Side-chain edits in a minibinder against maleylacetoacetate isomerase

The starting design is a 68-residue helical minibinder that sits on maleylacetoacetate isomerase from a Gammaproteobacteria bacterium, mainly through its first helix and the following loop. All structures and binding effects described here come from computation, not measurement.

Target sequence: MEIHVAQLSAASYRVRIALQLKQVSYRSVVLSLTRAGGEQLAPEYRSLNPQGLVPTLVDDDFLLTQSLAMVEYLDERYPNPPLLPAAPRPRARARQFAQLIVSDIQSLTGLRVLGYLRAELHLQPAARSLWLRHWLLEGLDALEIWLTAERAGGYCVGDSVTLADVCLIPLLYSVRRFGLSIEDFPRLCEVEATCLALPPFQLAHPDNLTEDRE

Starting design: SKMTKKEKIKAYVNVIMVINQDPDYDDEEAEEVAKSMLKGDLLDIMREVFKKGFKTAEEMLEFIKERV

Computed backbone of the complex, before any changes:
Amino acid sequence: MEIHVAQLSAASYRVRIALQLKQVSYRSVVLSLTRAGGEQLAPEYRSLNPQGLVPTLVDDDFLLTQSLAMVEYLDERYPNPPLLPAAPRPRARARQFAQLIVSDIQSLTGLRVLGYLRAELHLQPAARSLWLRHWLLEGLDALEIWLTAERAGGYCVGDSVTLADVCLIPLLYSVRRFGLSIEDFPRLCEVEATCLALPPFQLAHPDNLTEDRE
Amino acid sequence: SKMTKKEKIKAYVNVIMVINQDPDYDDEEAEEVAKSMLKGDLLDIMREVFKKGFKTAEEMLEFIKERV
């Protein structure tokens, strides 16, 4: 199994967490999102991923884009340990958390949006910082409210890692990389501490990413 | 100055957010961002941060908090 990733990509981190949790052997092809105008935008890469985004999953002759689709694909292909609860309500809750993070937070705060704001709309640094702060903090606040109502232990849903945690930890990595504090979000801090104590999250961490060029 | 310590830290976080959103920002681009967003002593401290070459935003902010 092969994945095309970038070191600081939250979406790439999600897929590596899932692969580590499933104990699936994989090879990472690491792209620079900035070198040579962004390797994700080169014609060779766009033949794999028409949107010019990372990650892309390659499973033999099967190409798949969209990190949530990849994680659910891996969960179906390698069902143990499961990343979605069997019961409908906690299963829907796990998906709710994941979609809030992917669709309503990180879709608005990724490099491709911020680059367009800078390069095409000429948004000044101060205004770009307001954009990031607004969408990140609004999303973190909503997640904290749901986690408080959930009253789960150290995980977003129930007593084990789900799709929700697989999406949350990469978001919090990006939030911390931007220098935002999460001290005002104690439930997020609890989940972060619980998950980062687990080897799959450590092994998948961006600092441990190495290019396999065999 | 009218700025509280909390307001100063927020201003530095705003600079770090912009610089760290693009992994290809070089030292010149980081300086231009800092100059556009910070003035006086605040800018001088941020320049010291750049000289130190901290690896993480957390390390940068710890350094800043001791000096503001």

On binder helix 1, Met17 lies against target Leu132, Arg133, Phe178 and Leu180, while binder Asn14 and Asn20 hydrogen-bond to target Arg133 and Arg177, respectively. The loop reaches target Thr34, Arg118 and Arg128, helix 2 covers target Pro125 and Ala126, and helix 4 meets target Gly179. Below, residues belong to the binder unless assigned to the target, and the parent sequence is the best design so far.

1. M17Q with V18A greatly reduces predicted binding. In the parent sequence, Met17 occupies a largely hydrophobic patch and Val18 rests on target Pro125 and Ser129. The candidate cannot be placed reliably. A polar amide and a shorter side chain may weaken the packing of helix 1, but their effects cannot be separated.

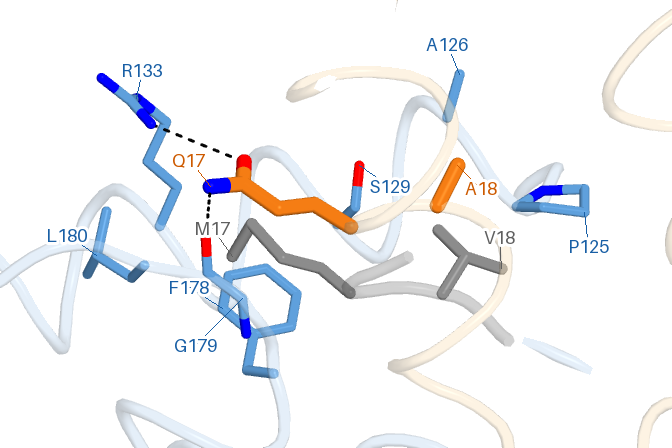
M17Q and V18A, with old side chains gray, new ones orange and target residues blue, including Pro125, Ser129, Phe178 and Leu180. The close-ups each come from a single predicted structure, whose polar contacts are dashed; the text follows the consensus of the predictions, so the two can differ.

2. M17F with V49I gives a much poorer predicted binder, with no dependable bound position. Phenylalanine keeps position 17 hydrophobic, but its rigid ring may fit less well than flexible methionine. Val49, on helix 3, has no persistent target contact, so any effect there is probably indirect.

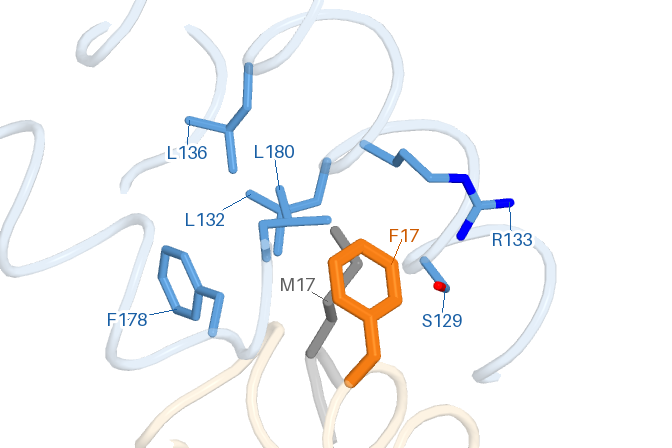
M17F among target Leu132, Arg133, Leu136, Phe178 and Leu180.

3. With N14I and S36L, predicted binding is sharply reduced. Asn14 touches target Ser129 and forms a hydrogen bond to target Arg133 that an isoleucine side chain cannot make. Ser36, on helix 2, only grazes target Pro125, where leucine might be crowded. Both explanations are tentative because the candidate's placement is uncertain.

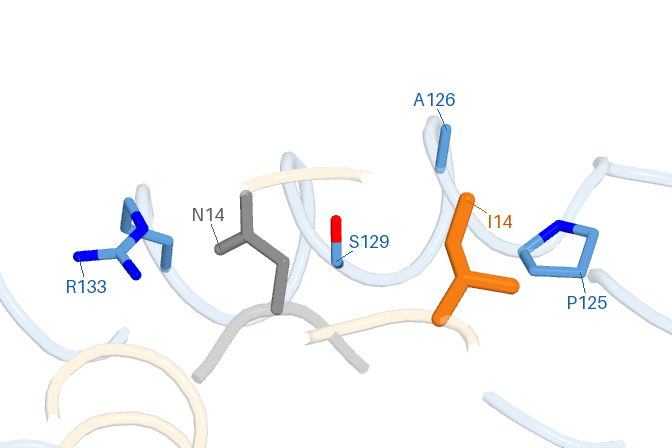
N14I overlaid on the parent sequence's pose, near target Ser129 and Arg133.

4. K10W with M37F improves predicted binding. On helix 1, Lys10 holds a positive charge beside target Arg133; tryptophan keeps the contact without that charge and also reaches target Leu180. On helix 2, Phe37 covers target Pro125 and Ala126 as methionine does. Asn20 gains contact with target Phe178, and Gln21 with target Leu132 and the Arg128 backbone, while Val13 loses its packing and Asn14 its hydrogen bond. Relief of repulsion and packing of a ring against proline may both contribute. Both edits are carried forward.

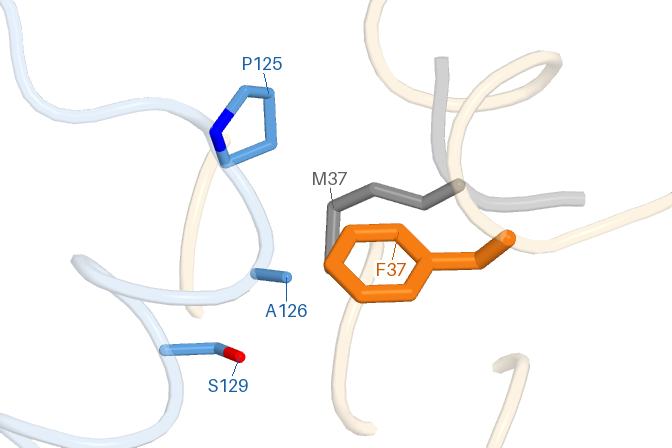
M37F beside target Pro125, Ala126 and Ser129.

5. W10N with Y25F leaves predicted binding essentially unchanged. Asn10 trades tryptophan's packing for a backbone hydrogen bond with target Arg133, to which Asn14 also bonds again. In the loop, Phe25 loses tyrosine's contact with target Arg118 and hydrogen bond to target Arg128. These changes may be minor or may offset each other. The parent sequence is retained.

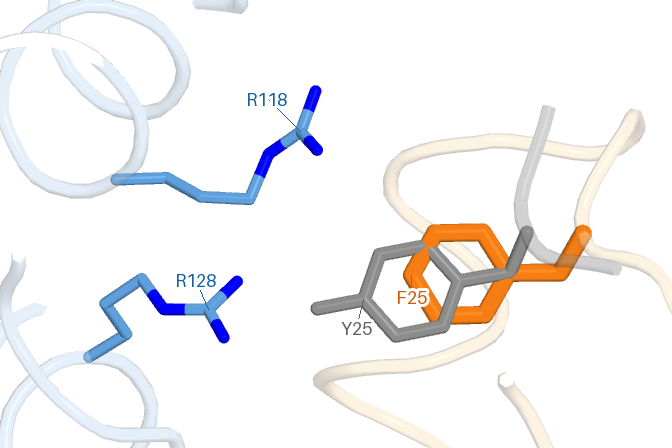
Y25F near target Arg118 and Arg128.

6. The candidate carrying N20I and D24N is a far poorer predicted binder and has no reliable pose. Asn20 hydrogen-bonds to the backbone of target Arg177, which isoleucine's side chain cannot do. Asp24, in the loop, bonds to target Thr34; asparagine could do likewise but lacks a negative charge that may suit this arginine-rich surface.

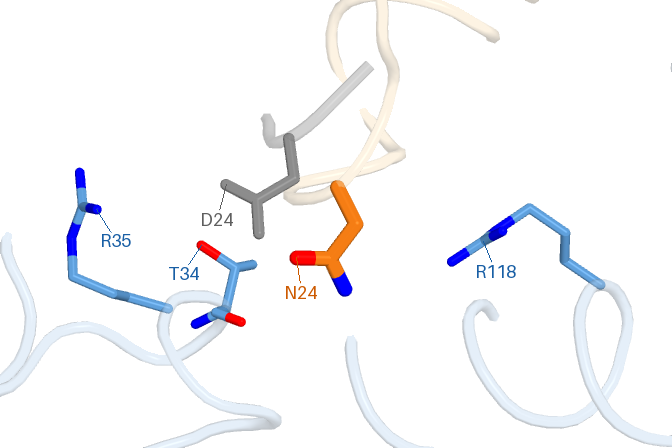
D24N overlaid on the parent sequence's pose, near target Thr34, Arg35 and Arg118.

7. D22E with F37H strongly reduces predicted binding. Glu22 preserves the loop's salt bridge to target Arg118, whereas the smaller, more polar His37 no longer rests on target Pro125 and Ala126. Helix 1 contacts also change, with Met17 leaving target Leu180 and Ile16 meeting target Phe178 and Gly179. Lost packing at position 37 is a plausible cause, though it is not isolated.

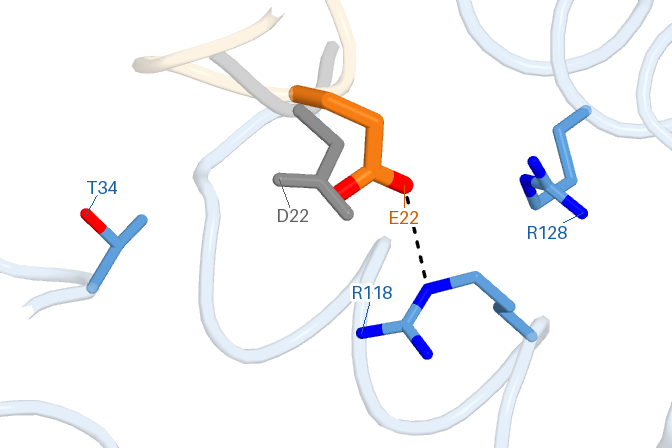
D22E with target Thr34, Arg118 and Arg128.

8. After Q21Y and E29G, predicted binding is much reduced. Tyr21, at the end of helix 1, exchanges glutamine's contacts with target Leu132 and Arg128 for target Leu111 and Phe178, and bonds to the backbone of target Leu114 and Gly115. Met17, Asn20 and Asp24 all lose contacts, suggesting that the ring displaces its neighbors. Glu29 only brushes target Arg118, but glycine, which makes no lasting contact, may destabilize helix 2.

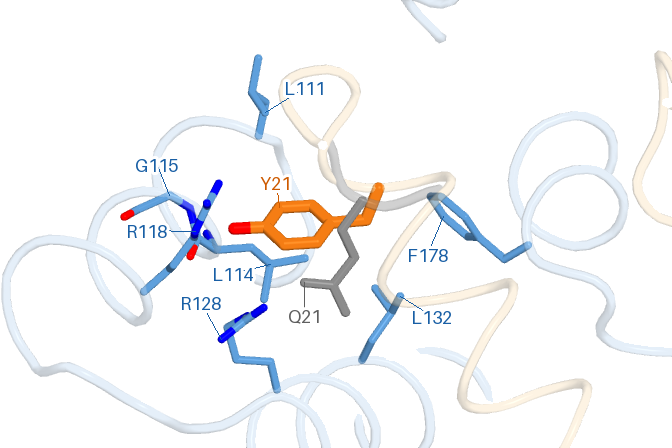
Q21Y among target Leu111, Leu114, Gly115, Arg128, Leu132 and Phe178.

9. Combining M17K and Q21F yields a much poorer predicted binder that cannot be confidently positioned. Lysine would bring a positive charge into the hydrophobic patch beside target Arg133. Phenylalanine cannot reproduce glutamine's hydrogen bond to the backbone of target Arg128. Either could account for the loss.

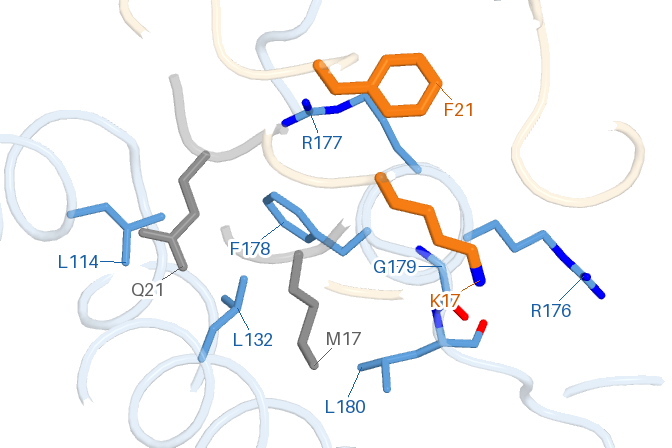
Q21F and M17K overlaid on the parent sequence's pose, near target Leu114, Leu132, Phe178 and Leu180.

10. P23V with F37V greatly reduces predicted binding and leaves the bound arrangement unresolved. Pro23 lies against target Thr34 and may hold the loop in shape. Valine at position 37 is shorter than phenylalanine and less suited to a helix, so it may fail to cover target Pro125 and Ala126.

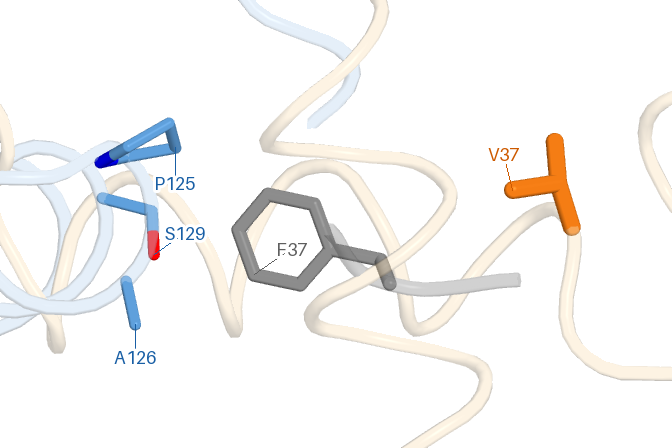
F37V overlaid on the parent sequence's pose, beside target Pro125, Ala126 and Ser129.

11. V13F and A57W together make a far poorer predicted binder, without a trustworthy pose. Val13 on helix 1 and Ala57 on helix 4 only skim the target stretch from Arg176 to Leu180. Such light contact need not imply spare room, and large rings here may push the surfaces apart.

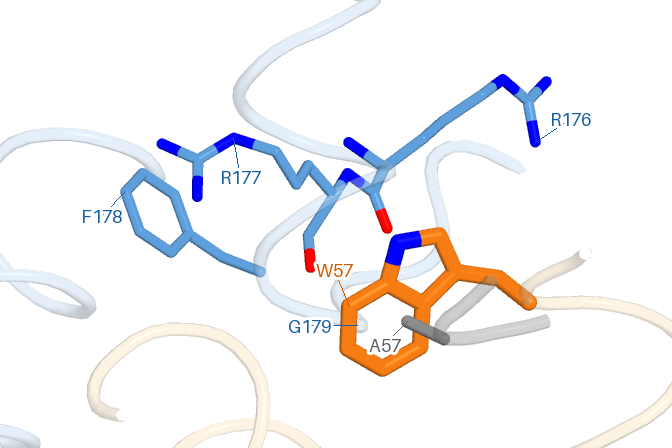
A57W overlaid on the parent sequence's pose, near target Arg176, Arg177, Phe178 and Gly179.

12. With Q21L and P23Q, predicted binding is severely reduced, and no clear binding mode emerges. Leucine might suit target Leu114 and Leu132, but it lacks the amide that bonds to the target Arg128 backbone. Glutamine at position 23 may also loosen the loop where proline meets target Thr34.

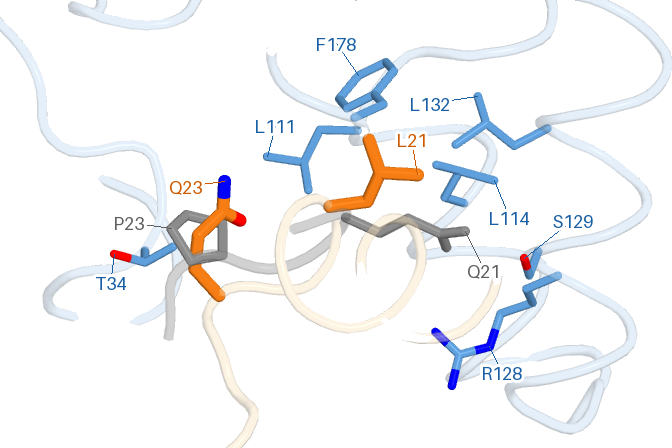
Q21L and P23Q near target Thr34, Leu114, Arg128 and Leu132.

13. Y25L with L61M is a much poorer predicted binder. Leu25 gives up tyrosine's contacts with target Arg118 and Arg128, and Met61, on helix 4, scarcely reaches target Gly179, where leucine packs. Gln21 loses its hydrogen bond, while Val13, Ile16 and Glu58 gain contacts. Candidate 5 tolerates the same lost contacts at position 25, so the changes at Leu61 or Gln21 may matter more.

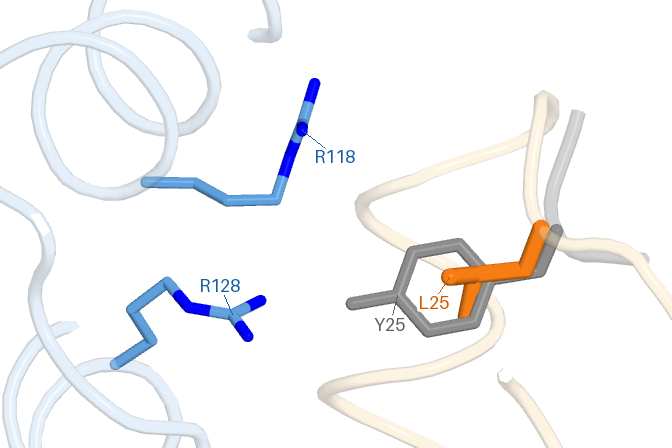
Y25L near target Arg118 and Arg128.

14. W10D with F37Y sharply reduces predicted binding. Asp10 replaces tryptophan's packing with a backbone hydrogen bond to target Arg133. Tyr37 stays on target Pro125 and Ala126 and adds hydrogen bonds to their backbones and to target Ser129. However, Val18 leaves that serine and Gln21 loses its bond to target Arg128. Accommodating the hydroxyl may disturb helix 1, but the contacts do not clearly explain so large a loss.

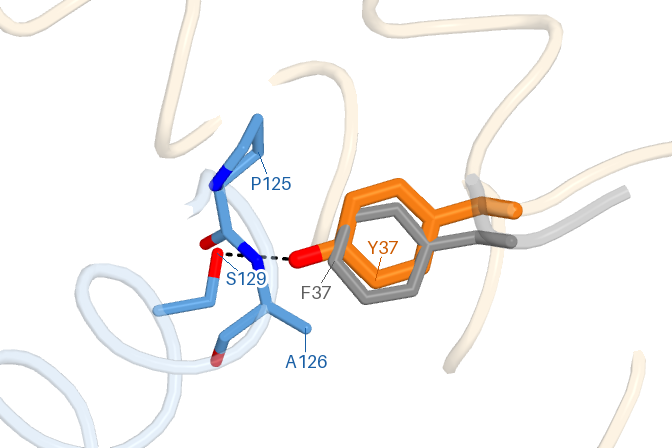
F37Y beside target Pro125, Ala126 and Ser129.

15. W10F with Y25P gives a better predicted binder. Phe10 keeps contact with target Arg133 but not target Leu180, and Asn14 regains its bond to that arginine. Pro25 makes no lasting contact, and Met17, Asp24 and Val33 each lose an interaction. The smaller ring may leave room for Asn14, and proline may stiffen the loop, although the contacts alone do not explain the gain. Both edits are kept.

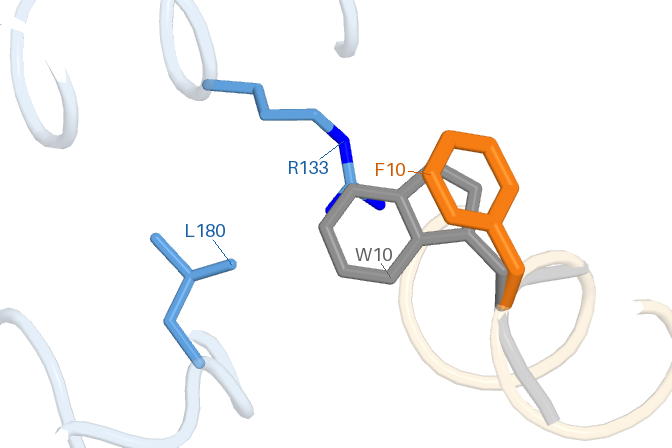
W10F with target Arg133 and Leu180.

Candidate 15 is the best design overall. It differs from the start by K10F, Y25P and M37F, and has improved predicted binding and a confidently modelled interface.

Final design: SKMTKKEKIFAYVNVIMVINQDPDPDDEEAEEVAKSFLKGDLLDIMREVFKKGFKTAEEMLEFIKERV

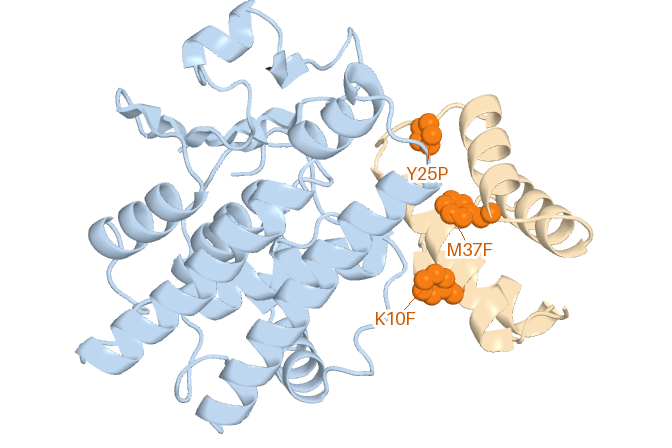
The final complex, with the target pale blue, the binder pale orange and the side chains from K10F, Y25P and M37F as orange spheres.

The predictions favor an interface centered on helix 1. Flexible, hydrophobic Met17 sits against target Leu132 and Leu180, Val18 meets target Pro125, and the amides Asn14, Asn20 and Gln21 supply hydrogen bonds. Beside target Arg133, position 10 appears to suit an uncharged residue, with aromatic rings present in both improvements. Phenylalanine is favored at position 37, over target Pro125 and Ala126. Pro23 and Leu61 are best retained, while position 25 need not touch the target and accepts proline.

The predictions disfavor polar, charged or aromatic replacements for Met17, hydrophobic replacements for the helix 1 amides, bulky rings at positions 13 and 57, and histidine, valine or tyrosine at position 37. Because every candidate pairs two edits, each of these preferences remains an inference.